Side-chain swaps in a minibinder against a lytic transglycosylase domain-containing protein

The target is a lytic transglycosylase domain-containing protein from Campylobacterales, or possibly one domain of it.

Target sequence: MKPLILILVLFSFSFANATKEQIIANALKEEALNANIDKRLLYTLAKIESNFEPLIIAFTSKNKINIMGNNIDLRHLKYKDKFLIQIRSDAKTLEKIALYLLDKGFNIDIGLMQINSINFTKEEIPYLFNPSYNIKKAIKVLKTCKSKFNSLKQSIECYNKGNRLGVRYDYYANFTRHFIRDFGGVR

Starting minibinder sequence: SDEIRQKKEDADELTRIILSLMRIVYENREKKNADDLFRMLFKALQAYSAARAGTSEKPEEEVKEEAKKEVEEIKKKMIEAGMLSEDD

Predicted starting complex, target first:
Amino acid sequence: MKPLILILVLFSFSFANATKEQIIANALKEEALNANIDKRLLYTLAKIESNFEPLIIAFTSKNKINIMGNNIDLRHLKYKDKFLIQIRSDAKTLEKIALYLLDKGFNIDIGLMQINSINFTKEEIPYLFNPSYNIKKAIKVLKTCKSKFNSLKQSIECYNKGNRLGVRYDYYANFTRHFIRDFGGVR
Amino acid sequence: SDEIRQKKEDADELTRIILSLMRIVYENREKKNADDLFRMLFKALQAYSAARAGTSEKPEEEVKEEAKKEVEEIKKKMIEAGMLSEDD
């Protein structure tokens, strides 16, 4: 009994030791392959959108928001006349927060690829914290953006919530900087 | 590190050439045609990457030759734009 139990525990612990980074990297690679999209594009988007954090909600508000609870990391970053608000917690807590924010009329971004609420239903919220599901939603958004715009720049800016093509954030400049930093060759 | 792991995956010579040209275009990103050249290089990179992964409808060697031709045309445009010299 003791040797068999120890073997089962060690074997289970070995499978549980896959890092969050390895799970995310594999999901980006597999979903890119399945959709015939370059994995470096998806990798760069995940990096600039969430820094590879699948358990995050982000949105903007004119006013600070107070959300209380255990294991809630709430950040307010001032941006012009608004706050960029980021919330990190466990998936179950984030599901409740997402529903609350939607009921208050906020447009929110969820998870690894920062999927905007115009691109999901309330029923999908529990799945958006899963890396593979979130990436699939991002690919659908990217393909929609590519159908609207002929340029890489406009497509990437469209992914950053559309109406800001060449406006306030230089989102494309941030994308290309990180892409070249991570994947660019030498001269 | 993650950068080392990614670079080991991209040991392919044509892939490294495309990524090196993309860095040069990025360094010249204030120039008029930089966005267009970056897009063209990215399209070549994407098409060739798909062929190497076995997800292209065309044979890999055919896609590779097409990408080489596109890269040579892009290099000519980069030279005309002052981003590259013929001796670079």

Every structure and outcome here comes from a computer prediction, and none has been measured in the lab.

1. What does Y26Q, in the binder's first helix, do to the starting design? Result: predicted binding is greatly reduced, and the start remains the running best. The binder's Tyr26 rests against the target's Thr176, Arg177 and Ile180, but with glutamine there, the binder cannot be placed reliably. A slim amide probably cannot cover this stretch of target helix as a broad aromatic ring does.

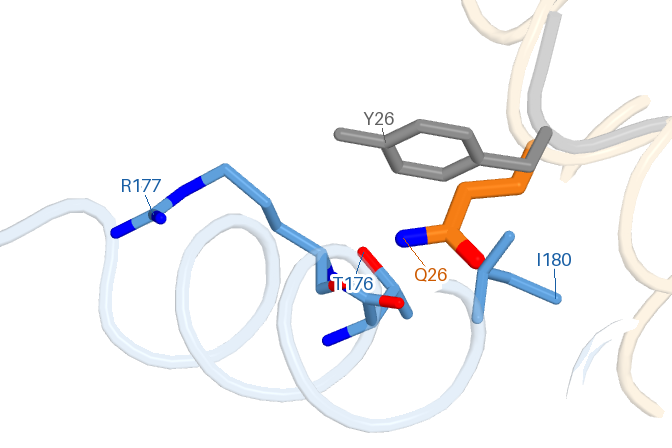
Y26Q laid onto the earlier pose, with the old side chain in gray, the new one in orange, and target residues Thr176, Arg177 and Ile180 in blue. The close-ups each come from a single predicted structure, whose polar contacts are dashed; the text follows the consensus of the predictions, so the two can differ.

2. How does L19M, also in the first helix, fare? Result: it comes out far behind in the prediction and is dropped. The binder's Leu19 nestles against the target's Phe179, Phe183 and Gly184, and its backbone hydrogen bonds to that of Gly185. The methionine design has no dependable pose. Both side chains are hydrophobic, so the difference may lie in how leucine's compact, branched shape fits the two rings.

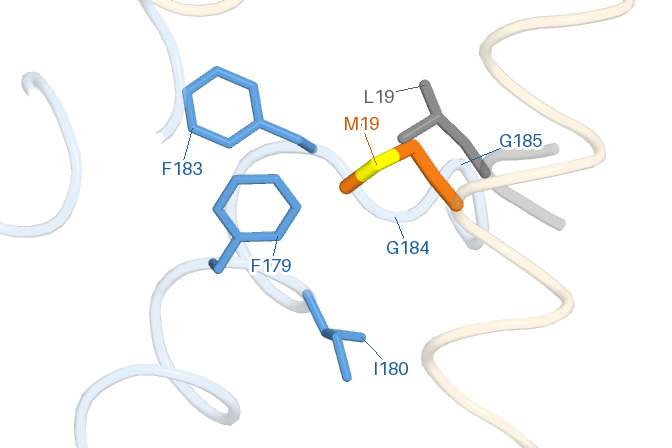
L19M beside target residues Phe179, Ile180, Phe183, Gly184 and Gly185.

3. What about Q46R, in the binder's second helix? Result: the swap is expected to hurt badly and is not kept. Gln46 lies against the target's Asp38. Arginine might seem a natural partner for that acid, yet it finds no lasting contact. The binder shifts, losing the salt bridge from its Glu9 to target Lys39, along with the packing of its Leu19 and Ser20 against target Phe179 and Gly185. The longer side chain may not fit the original arrangement.

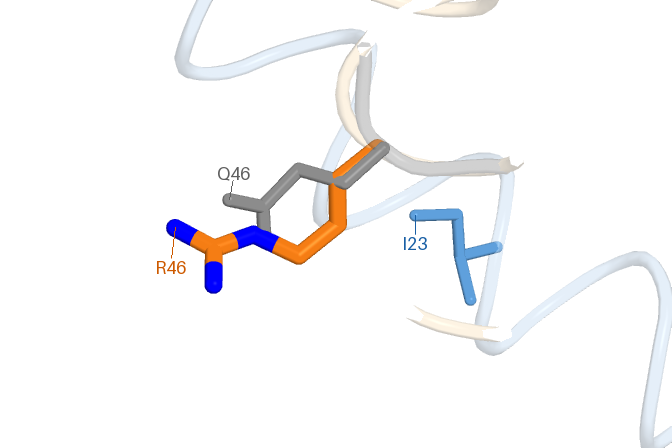
Q46R with the old binder laid onto the new pose and target residue Ile23 drawn.

4. What happens when I24E puts an acid in the first helix? Result: it is predicted to be very harmful, so isoleucine stays. The binder's Ile24 only grazes the target's Arg187, and although glutamate could in principle pair with that arginine, no trustworthy complex emerges. So faint a contact does not explain so large a loss.

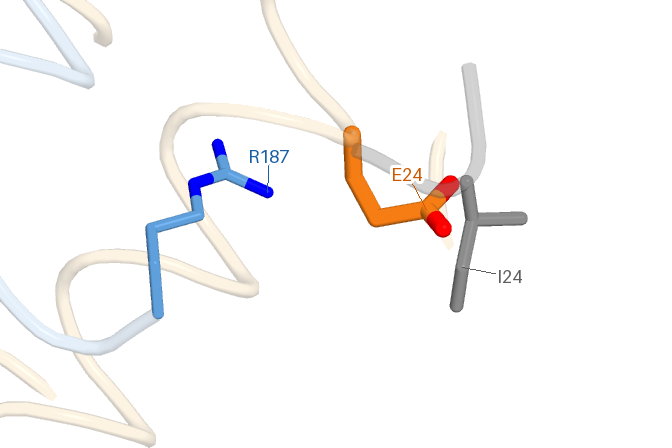
I24E next to target residue Arg187.

5. Where does the neighboring swap R23N land? Result: far behind the running best in the prediction. The binder's Arg23 leans on the target's Ile180 and hydrogen bonds to the backbone of both Ile180 and Gly185, spanning a helix and the loop after it. With asparagine, the binder's position becomes uncertain. Asparagine can donate hydrogen bonds too, but it probably lacks the reach.

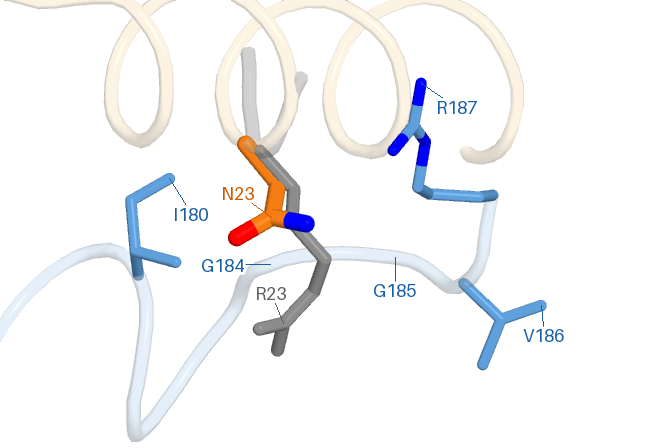
R23N laid onto the earlier pose, with target residues Ile180 and Gly184 through Arg187.

6. What is the effect of T55M, in a binder loop? Result: predicted binding is sharply reduced, and the swap is set aside. Thr55 touches the target's Leu33 and hydrogen bonds to its Asn36, whereas the methionine design gives no reliable pose. Methionine is longer and has no hydroxyl, so either added bulk or lost polarity could be responsible.

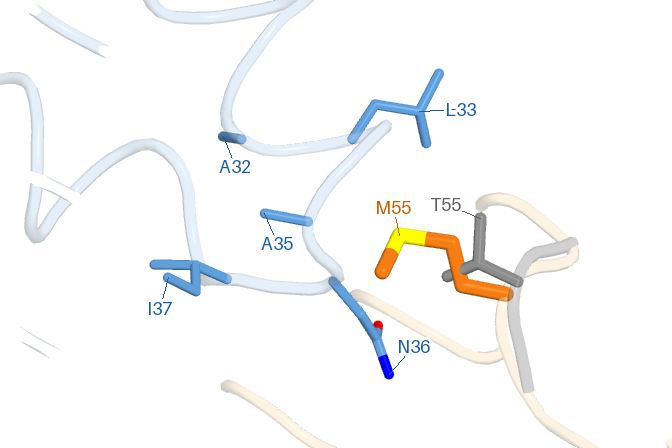
T55M laid onto the earlier pose, near target residues Ala32, Leu33, Ala35, Asn36 and Ile37.

7. How does the first helix take M22F? Result: this design is expected to suffer greatly, and methionine stays. The binder's Met22 sits against the target's Phe179. Two aromatic rings can pack well together, but here the prediction no longer settles on a bound arrangement. A flexible methionine may adapt to a space that a rigid ring cannot.

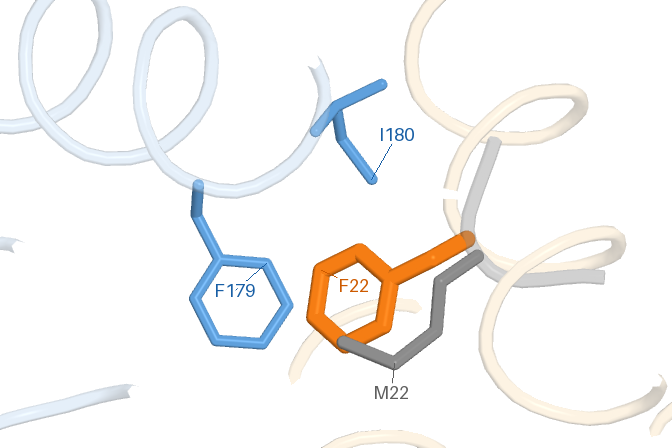
M22F laid onto the earlier pose, beside target residues Phe179 and Ile180.

8. What if T15K adds a positive charge earlier in that helix? Result: the swap is predicted to be strongly harmful and is discarded. The binder's Thr15 just brushes the target's Arg40, and the lysine design cannot be positioned with confidence. Repulsion between two long, positive side chains is a plausible cause, though there is no reliable structure to confirm it.

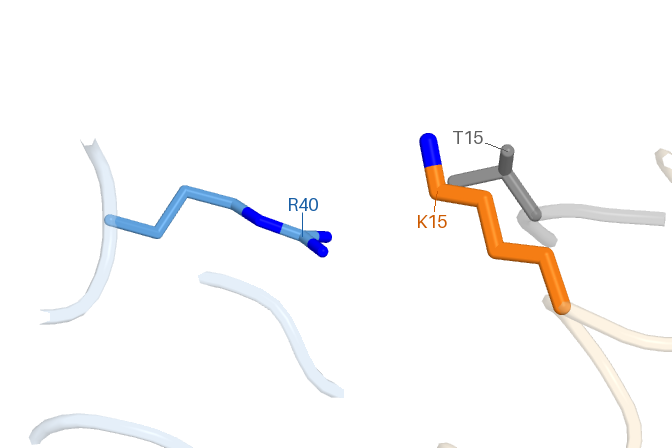
T15K near target residue Arg40.

9. What does T55V do in the binder loop? Result: it falls far behind in the prediction, leaving the running best as it was. Valine is nearly threonine's shape, with a methyl in place of the hydroxyl. It could presumably still meet the target's Leu33, but it cannot make the side-chain hydrogen bond to Asn36, and no convincing pose appears. This suggests that polarity matters at binder position 55.

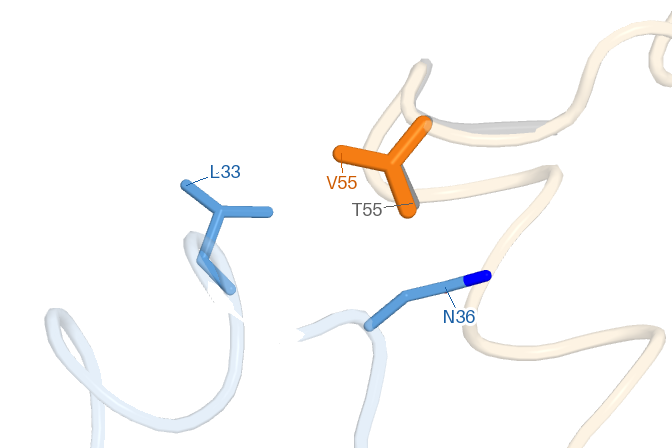
T55V laid onto the earlier pose, with target residues Leu33 and Asn36.

10. How does L45D, in the second helix, compare? Result: predicted binding is much reduced, so leucine is retained. The binder's Leu45 lies along the target's Arg40, while the aspartate design has no clear placement. Arginine offers a greasy stem as well as a charged tip, and leucine probably supplies packing that a short acid cannot, despite its complementary charge.

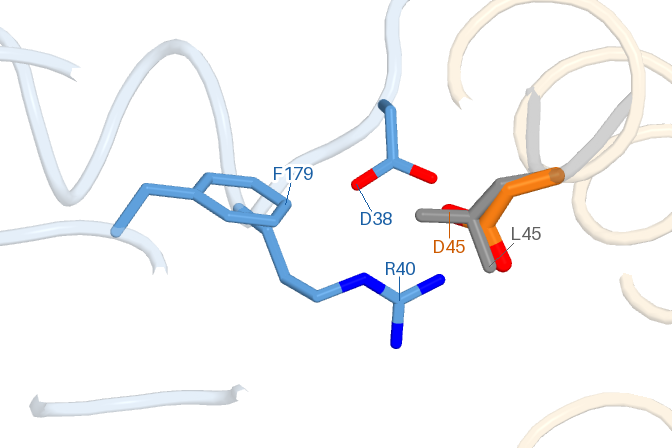
L45D laid onto the earlier pose, with target residues Asp38, Arg40 and Phe179.

11. What about F42K, one turn away? Result: it is expected to hurt severely and goes no further. The binder's Phe42 fits among the target's Leu41, Leu152 and Phe179, three hydrophobic residues from separate stretches of the chain. Lysine leaves the complex poorly defined, probably because it removes the ring and brings a charge into an oily patch.

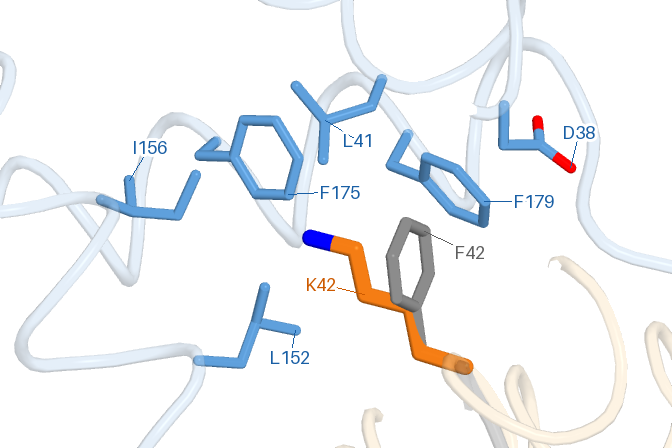
F42K laid onto the earlier pose, among target residues Asp38, Leu41, Leu152, Ile156, Phe175 and Phe179.

12. What happens with T55N in the binder loop? Result: it comes out ahead in the prediction and becomes the running best. Threonine packed against the target's Leu33 and hydrogen bonded to Asn36. Asparagine reverses those roles, bonding to the Leu33 backbone and resting against Asn36. Elsewhere, the binder's Gln46 gains a hydrogen bond to target Lys146. Taken with the methionine and valine designs, this points to a preference for a small side chain that can hydrogen bond.

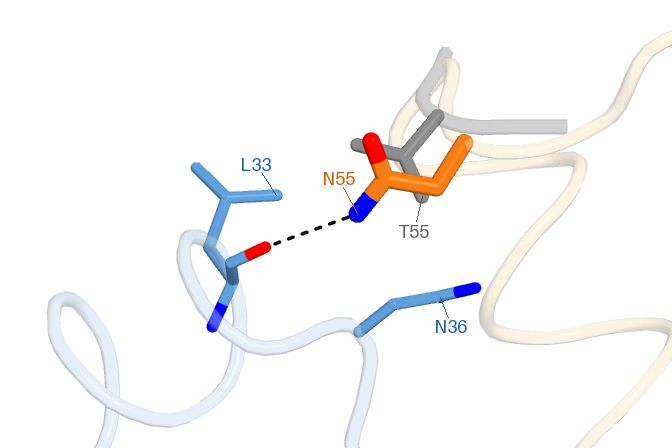
T55N beside target residues Leu33 and Asn36.

13. With Asn55 carried forward, how does R23T fare in the first helix? Result: it is predicted to be very harmful, and arginine stays. In the running best, Arg23 lies against the target's Ile180 and Gly184 and hydrogen bonds to the Ile180 backbone. Threonine, like asparagine at this position, yields no dependable pose. Both are short and neutral, so length, charge or both may be needed.

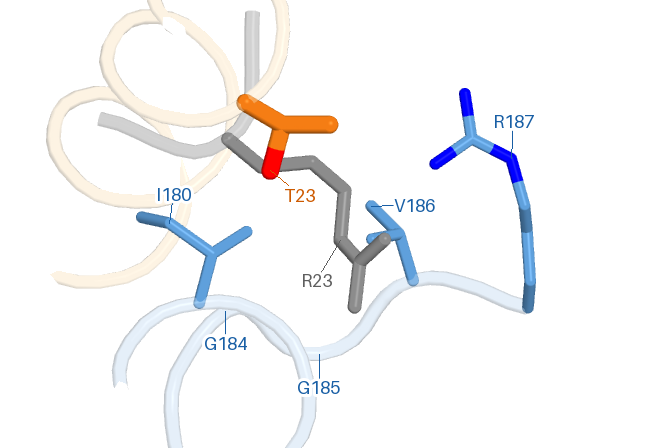
R23T with target residues Ile180 and Gly184 through Arg187.

14. What does A50E do in the second helix? Result: predicted binding is greatly reduced, and the swap is left out. The binder's Ala50 scarcely reaches the target's Asn36. Glutamate packs against it, but the binder's Asn55 stops doing so. Binder Glu9 also loses its packing against target Lys39, and binder Gln46 its hydrogen bond to Lys146. The larger side chain may gain its contact by displacing others.

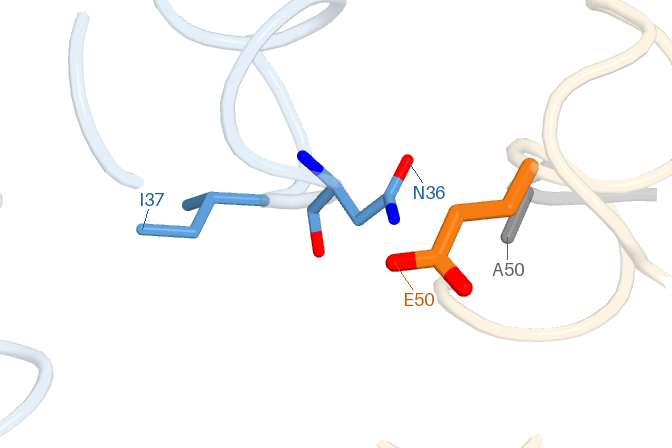
A50E near target residues Asn36 and Ile37.

15. Where does F38L, in the same helix, end up? Result: far behind in the prediction, so phenylalanine remains. The binder's Phe38 spans the target's Leu152, Thr176 and Ile180, whereas leucine only skims Tyr172 and Thr176. Binder Ser49 gains a hydrogen bond to target Asp38, but binder Leu19 loses its packing against Phe179, and Glu9 its packing and salt bridge with target Lys39. Leucine seems too small to fill this site.

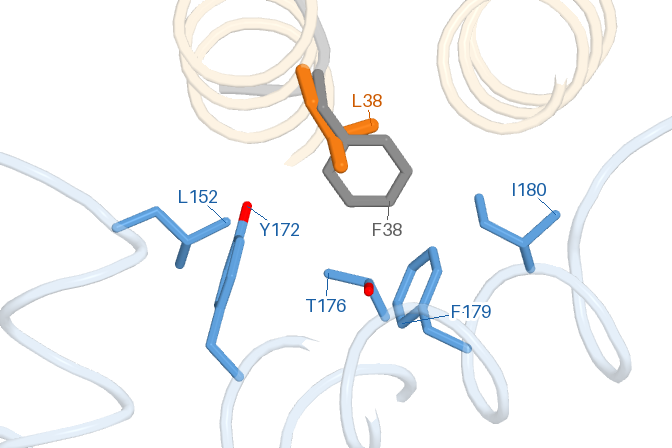
F38L among target residues Leu152, Tyr172, Thr176, Phe179 and Ile180.

16. What if R39D reverses the charge at the next position? Result: predicted binding is improved, and the swap joins T55N in the running best. The binder's Arg39 rested against the target's Ser151. Aspartate keeps that contact and adds a hydrogen bond to the backbone of Leu152. Binder Asp35 now packs against target Lys153, and binder Lys43 bonds to the backbone of target Asn150. Leu152 sits where a loop enters a helix, and the exposed backbone NH groups typical of such places may suit a short acid.

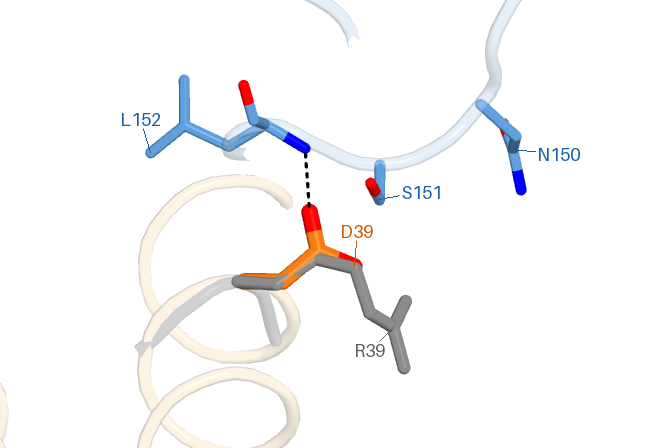
R39D beside target residues Asn150, Ser151 and Leu152.

17. How does I4M, in the loop near the binder's N-terminus, compare? Result: it is predicted to be harmless but brings no clear gain, so it is not adopted. Ile4 touches the target's Glu21, Ile24, Ala25 and Phe52, while methionine holds no consistent contact. The salt bridge from binder Glu27 to target Arg187 also goes, as does the bond from binder Gln46 to Lys146. Since the outcome hardly moves, these contacts may contribute little.

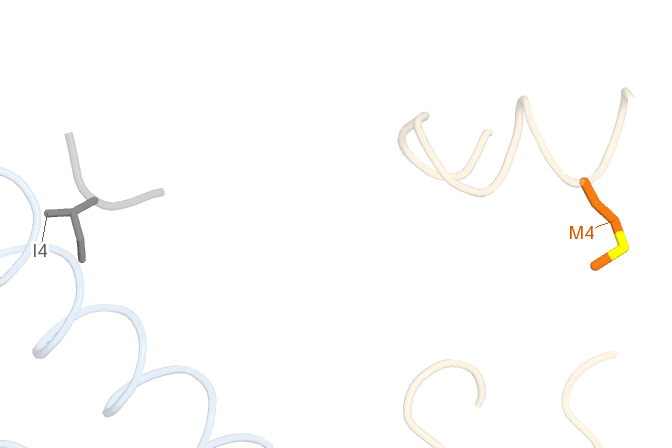
I4M with the old binder laid onto the new pose and no target residue close enough to draw.

18. What does L45P do in the second helix? Result: it is expected to hurt, and the running best stands. Proline gives up leucine's packing against the target's Arg40. The binder's Asn55 loses its contacts with target Leu33 and Asn36, and its Gln46 the bond to Lys146. New contacts from binder Arg5, Gln6 and Asp39, to the target's Asp182 backbone, Ala25 and Leu152 respectively, do not make up the difference. As with aspartate, lost packing is a likely cause, and proline may also distort the helix.

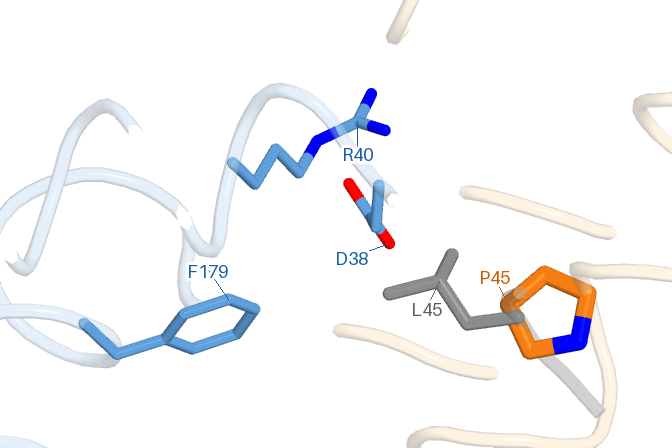
L45P with target residues Asp38, Arg40 and Phe179.

The best design overall is T55N/R39D, which comes out far ahead of the start in the prediction and has a confidently modelled interface.

Final sequence: SDEIRQKKEDADELTRIILSLMRIVYENREKKNADDLFDMLFKALQAYSAARAGNSEKPEEEVKEEAKKEVEEIKKKMIEAGMLSEDD

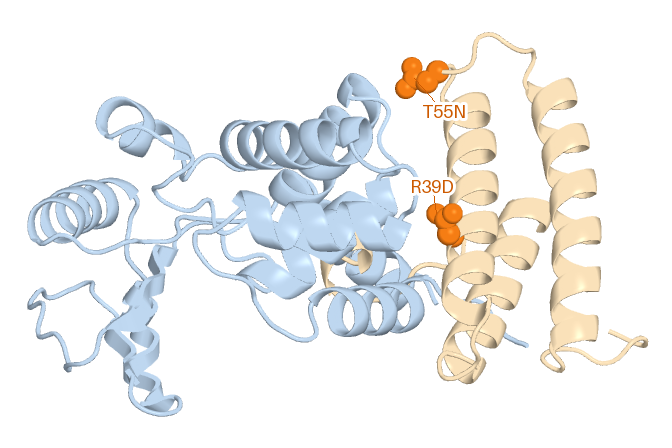
The whole final complex, with the target in pale blue, the binder in pale orange and the T55N/R39D side chains as orange spheres.

What does this target want from a binder? The predictions favor a closely fitted hydrophobic center. The binder's aromatic Tyr26, Phe38 and Phe42 cover the target surface around Leu41, Leu152, Thr176, Phe179 and Ile180. Beside them, branched Leu19 and flexible Met22 meet target Phe179, and Leu45 lies along target Arg40.

Around that center, the predictions favor polar side chains sized to reach the target's backbone: a long arginine at binder position 23 for Ile180, Gly184 and Gly185, a short aspartate at 39 for Leu152, and an asparagine at 55 for Leu33. Binder position 4 looks more forgiving, at least toward methionine.

They disfavor shrinking the binder's aromatics, shortening Arg23, placing a nonpolar side chain at 55, and using lysine at 42 or aspartate or proline at 45. Even the hydrophobic exchanges at 19 and 22 are predicted to be costly. Nor is a nearby opposite charge or a light contact a safe invitation to add a charged side chain: arginine at 46, lysine at 15 and glutamate at 24 or 50 all sharply reduce predicted binding.